Shaping a nanobody against a RimI-like acetylase

An aspartate at the end of a helix marks this site on the ribosomal protein S18 acetylase RimI-like enzyme from Actinomycetes. Glutamates lie on one side of it and a patch of leucines on the other. Every structure and every effect on binding described here is computed, and none is measured.

The target sequence is MDADVAIVPMGLGHLRQVLDLGHQVFDTGTKPYTSWSLTSVAEHLDSPDNACWVALDSDRVVGFVLGSMEFELRDDWGYLEWIAVAPDMQGHGIAGRLVEACSAALFARGARRIVTDVESSNTASATLMTRRGFHPAATVTLFVRPNPNDPDAADDAALPPIAPGTKRDLIRRGRLAGDGRGTR

The starting nanobody is EVQLVESGGGLVQPGGSLRLSCAASGRTEGIRVMGWYRQAPGKGRELVAGIYSRTGIPGYADSVKGRFTISRDNAKNTLYLQMNSLRPEDTAVYYCAFSGVRRYDEISEGNAYWGQGTLVTVSS

Numbering runs sequentially along each chain, without an antibody scheme, and all swaps are in the binder. At the outset, its CDR2 residues Tyr52, Arg54 and Thr55 surround that aspartate, target Asp46, while Ile57 lies against the leucines. Arg32 in CDR1 and Arg102 and Arg103 in CDR3 pair with target glutamates. This design is the first lead.

The first variant puts arginine in place of Val101, tyrosine in place of Arg102 and lysine in place of Arg103, and it ranks far lower. No reliable complex is predicted. Arg102 had formed salt bridges with target Glu43, Glu70 and Glu81, which neutral tyrosine cannot do, but the three swaps cannot be judged separately.

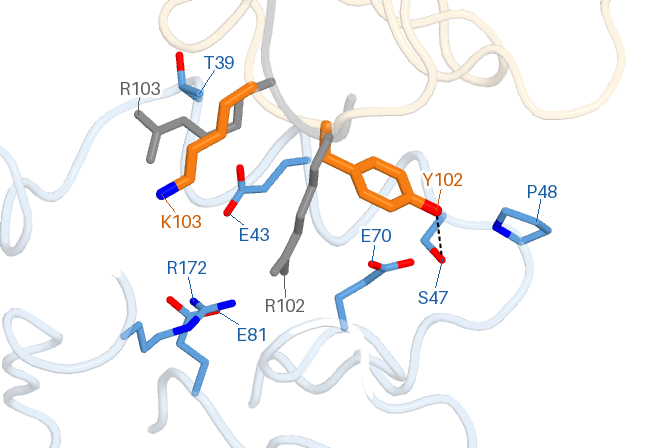
Tyrosine and lysine in place of Arg102 and Arg103 near Glu43 and Glu70, with old side chains gray, new ones orange and target residues blue. The close-ups each come from a single predicted structure, whose polar contacts are dashed; only those that persist from model to model count as bonds in the text.

With valine in place of Gly59 in CDR2, alongside the same tyrosine and lysine in place of Arg102 and Arg103, predicted binding is stronger. Val59 rests against target Leu38 and Thr39, where glycine made no lasting contact. Tyr102 lies on Glu43 and Glu70, and Lys103 keeps the salt bridge to Glu43. Added nonpolar contact may offset the lost charge pairs. This variant becomes the current lead.

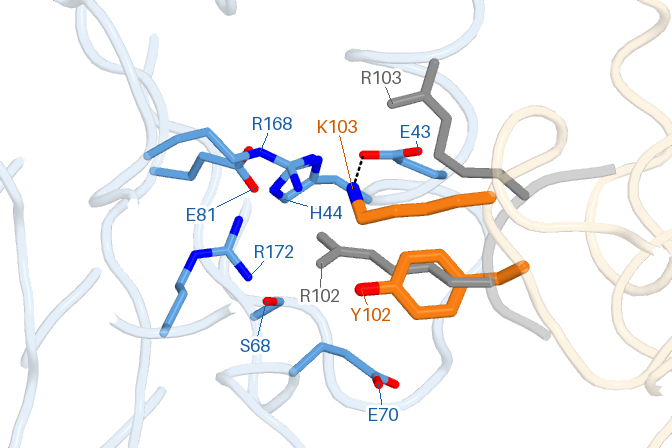
Tyrosine and lysine in place of Arg102 and Arg103, with target Glu43, Glu70 and Glu81.

Histidine in place of Tyr52, arginine in place of Gly56, alanine in place of Pro58 and phenylalanine in place of Tyr104 are together predicted to diminish binding sharply. The binder finds no dependable placement. Tyr52 had covered target Ala42, Glu43 and Asp46, and replacing a glycine and a proline may also reshape CDR2.

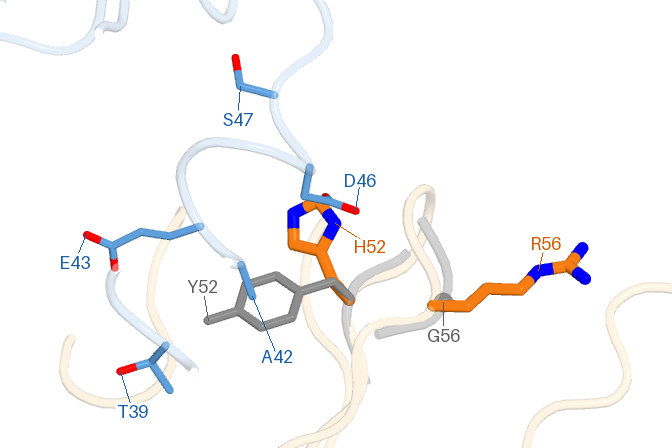
Histidine in place of Tyr52 and arginine in place of Gly56, laid onto the earlier pose near target Ala42, Glu43 and Asp46.

Arginine in place of Ser53 ranks far lower, leaving the pose uncertain. Serine only grazed target Asp46. Although a positive charge might seem to suit an aspartate, the long side chain may not fit this part of CDR2.

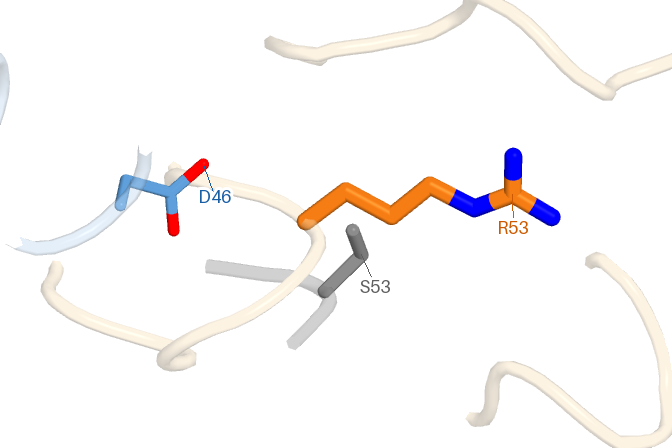
Arginine in place of Ser53 beside target Asp46.

Predicted affinity is much lower with phenylalanine in place of Tyr52, lysine in place of Ile57, aspartate in place of Val59 and arginine in place of Tyr102. No convincing complex emerges. Ile57 had nestled among target Leu12, Leu15, Leu38 and Ala42, with Val59 alongside, so burying charges on this greasy surface is a plausible cause.

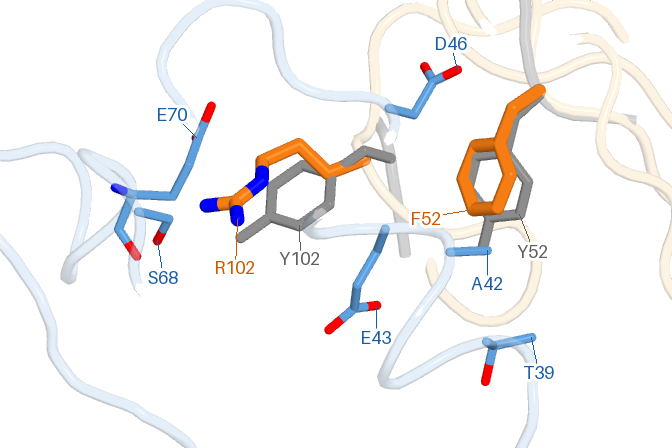
Arginine in place of Tyr102 and phenylalanine in place of Tyr52, laid onto the earlier pose near target Glu43, Asp46 and Glu70.

Restoring glycine in place of Val59 makes predicted binding far weaker, with no settled pose. This swap isolates the valine, whose contact with target Leu38 and Thr39 appears essential to the current lead. The first variant also had glycine here, which could account for its result.

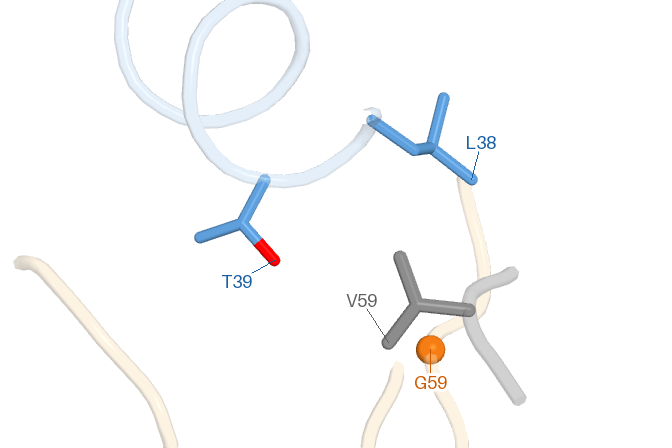
Glycine in place of Val59 by target Leu38 and Thr39.

A variant with leucine in place of Tyr52, proline in place of Ser53, phenylalanine in place of Ile57 and arginine in place of Lys103 ranks far lower. Its position on the target is unresolved. The CDR2 swaps remove a ring, constrain the backbone and add bulk against the target's leucines, and any of these could spoil the fit.

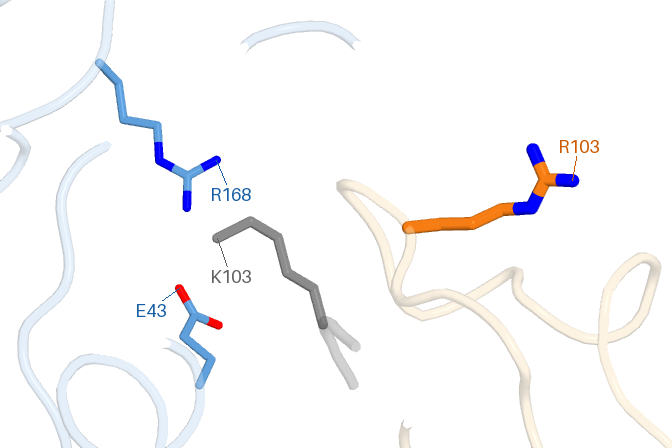
Arginine in place of Lys103, laid onto the earlier pose near target Glu43 and Arg168.

Histidine in place of Thr55 is predicted to diminish binding greatly, and no trustworthy pose remains. Threonine touched target Leu12 and Leu45 while hydrogen bonding to Asp46 through both backbone and side chain. A bulkier ring probably cannot serve both roles in that space.

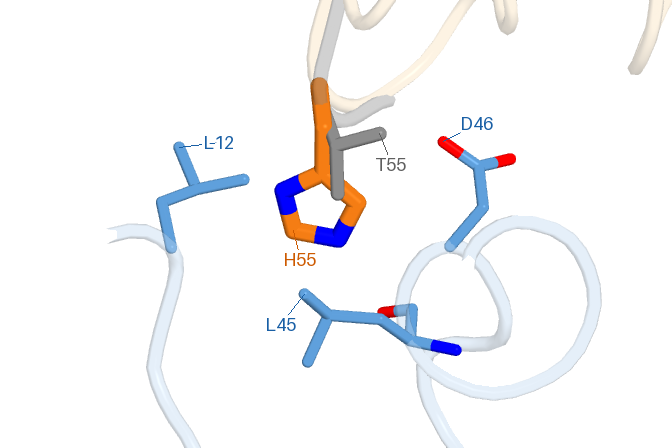
Histidine in place of Thr55, laid onto the earlier pose near target Leu12, Leu45 and Asp46.

Taken alone, arginine in place of Lys103 leaves predicted affinity essentially unchanged. It keeps the salt bridge to target Glu43 and adds one to Glu81, but also presses against the like-charged Arg168, so the effects may cancel. The current lead keeps lysine.

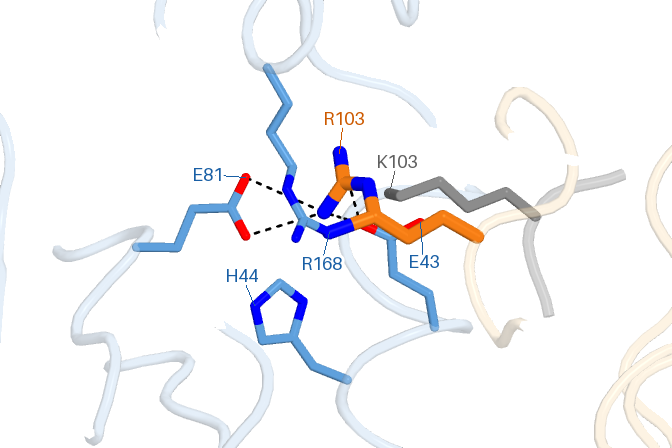
Arginine in place of Lys103 among target Glu43, Glu81 and Arg168.

Arginine in place of Val101, now on its own, is predicted to boost binding. Valine had no stable contact and arginine merely brushes target Leu73, but the binder's Tyr102 now lies against Asp46 and hydrogen bonds to it. The benefit therefore seems indirect, perhaps through the shape of CDR3. The swap is carried forward.

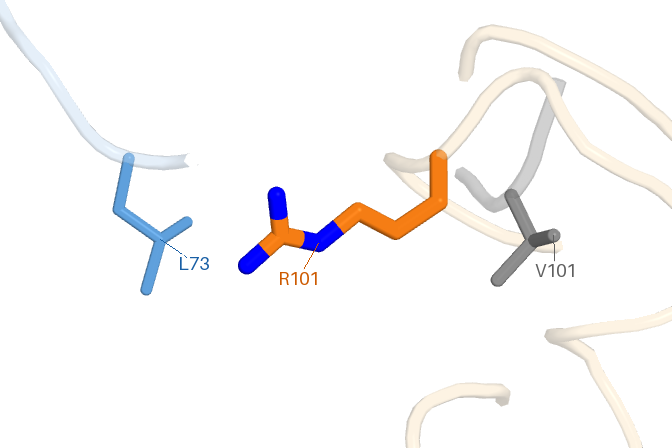
Arginine in place of Val101 near target Leu73.

Tryptophan in place of Tyr104 ranks higher and joins the current lead. Tyrosine had no lasting contact, and the larger ring only skims target Thr39. The pose shifts, however, and the binder's Arg32 regains its salt bridge with target Glu70, which may explain the gain.

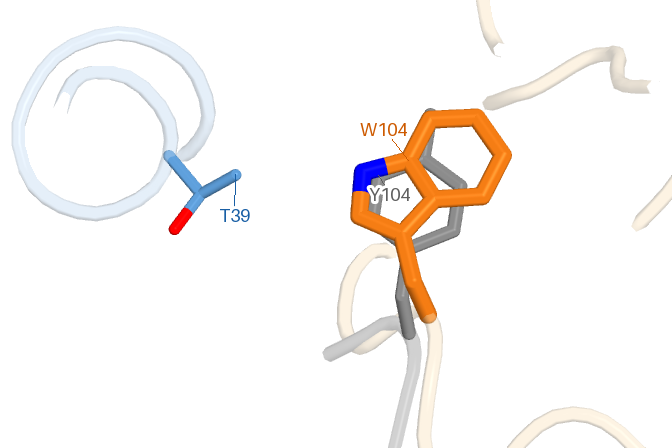
Tryptophan in place of Tyr104 near target Thr39.

Predicted affinity is higher with threonine in place of Pro58, aspartate in place of Gly100, glutamate in place of Asp105 and glycine in place of Ala112, and all four are kept. As the pose moves, position 105 trades a salt bridge with target Arg173 for glancing contact with Arg175 and Asp179. Thr58 grazes Leu38 as proline did, and the other two make no steady contact. These contacts do not explain the improvement.

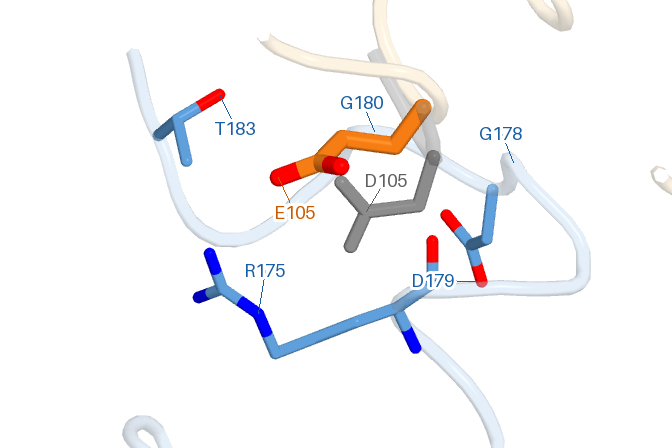
Glutamate in place of Asp105 near target Arg175 and Asp179, with the old binder laid onto the new pose.

Combining tyrosine in place of Arg32, alanine in place of Tyr102 and valine in place of Lys103 gives far weaker predicted binding and no credible complex. The swaps remove the charges paired with target Glu70 and Glu43, along with the tyrosine that hydrogen bonded to Asp46 and Ser47. Their individual shares are unknown.

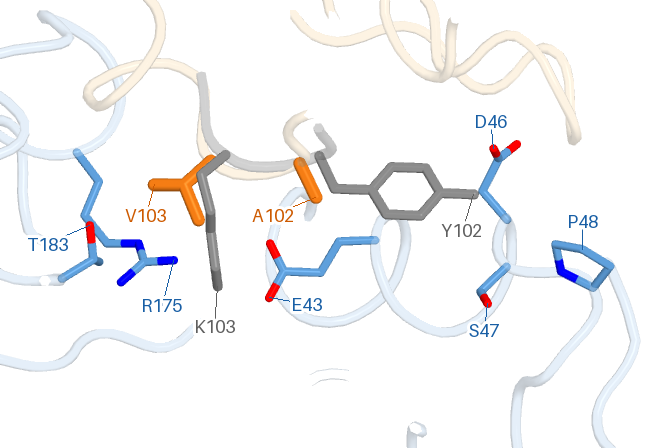
Alanine in place of Tyr102 and valine in place of Lys103, laid onto the earlier pose near target Glu43, Asp46 and Ser47.

Proline in place of Thr55 ranks far lower, without a reliable pose. Proline has neither a hydroxyl nor a backbone NH to offer target Asp46. Together with the histidine result, this suggests a need for a small hydrogen bond donor here.

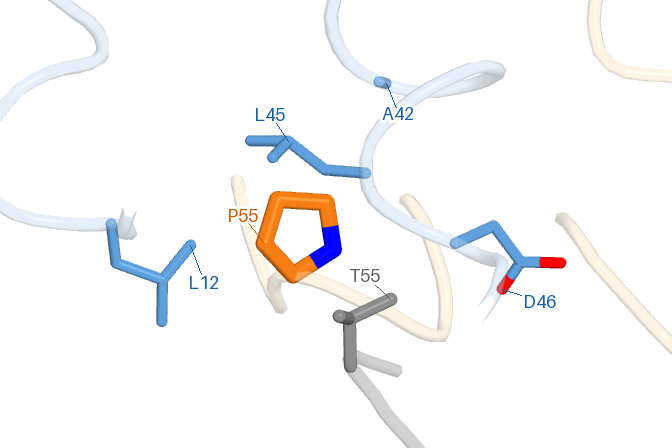
Proline in place of Thr55 near target Leu12, Leu45 and Asp46.

Predicted binding holds about level with threonine in place of Ser108. The pose shifts, but neither residue at this CDR3 position engages the target consistently, and serine stays.

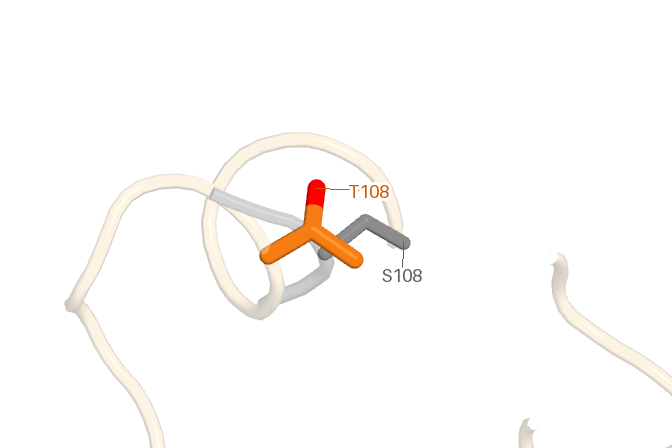
Threonine in place of Ser108, with the old binder laid onto the new pose and no target residue close enough to draw.

Lysine in place of Arg32, valine in place of Ile57, leucine in place of Val59 and arginine in place of Lys103 make predicted binding weaker. In a shifted pose, Lys32 still pairs with target Glu70, but Arg103 leaves Glu43 for Asp169. The shorter Val57 loses Leu12 and Leu38, and Leu59 scarcely reaches Leu38 and Thr39. Even conservative swaps appear to loosen the nonpolar fit.

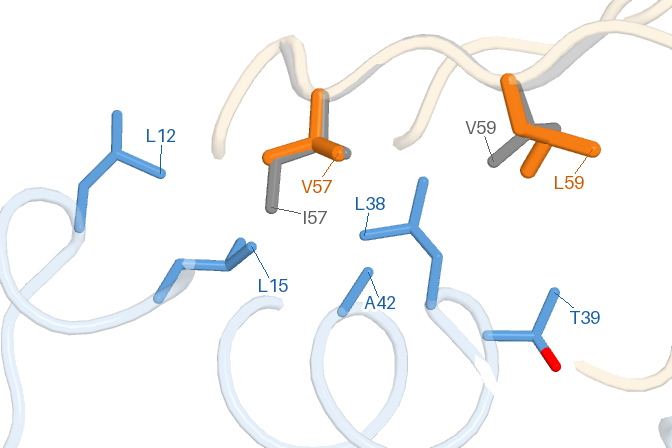
Valine in place of Ile57 and leucine in place of Val59 near target Leu12, Leu38 and Thr39, with the old binder laid onto the new pose.

With tryptophan in place of Tyr52, leucine in place of Val59 and asparagine in place of Tyr102, predicted affinity is much lower. Trp52 extends its contacts to target Thr39, but Leu59 again sits loosely, and Asn102 gives up Asp46 and Ser47 for a hydrogen bond to the Glu43 backbone. The altered pose also brings the binder's Glu105 near target Glu43, where repulsion may add to the cost.

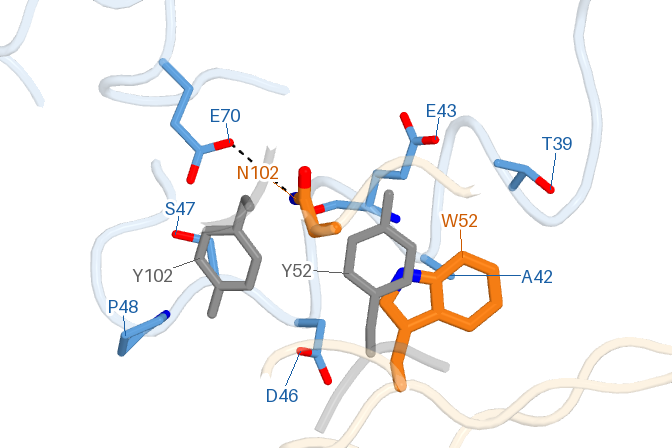
Tryptophan in place of Tyr52 and asparagine in place of Tyr102, with target Thr39, Glu43, Asp46 and Ser47.

The best design overall carries Thr58, Val59, Asp100, Arg101, Tyr102, Lys103, Trp104, Glu105 and Gly112. It ranks far higher than the start, and its interface is predicted with confidence.

Its sequence is EVQLVESGGGLVQPGGSLRLSCAASGRTEGIRVMGWYRQAPGKGRELVAGIYSRTGITVYADSVKGRFTISRDNAKNTLYLQMNSLRPEDTAVYYCAFSDRYKWEEISEGNGYWGQGTLVTVSS

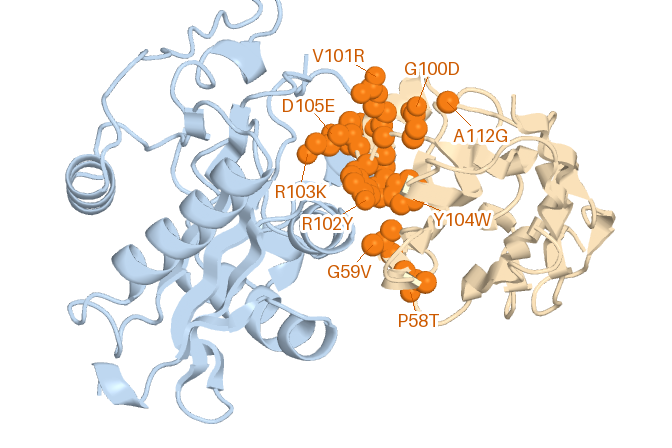
The final complex, with the target pale blue, the binder pale orange and side chains that differ from the start as orange spheres.

The predictions favor a binder that surrounds target Asp46 with hydrogen bonds, supplied here by Arg54, the compact Thr55 and Tyr102, while Tyr52 covers Ala42 and Glu43. The neighboring surface of target Leu12, Leu15, Leu38 and Thr39 suits closely fitting nonpolar side chains, namely the binder's Ile57 and Val59. Positive charges at binder positions 32 and 103 meet target Glu70 and Glu43, and lysine or arginine can serve at 103. Arg101 and Trp104 appear to help indirectly.

The predictions argue against arginine at binder position 53, histidine or proline at 55, and glycine at 59. On less direct evidence, since those swaps came in groups, they also discourage charged or resized side chains against the leucines, replacing Tyr52, shrinking Tyr102 and bringing an acidic residue near target Glu43.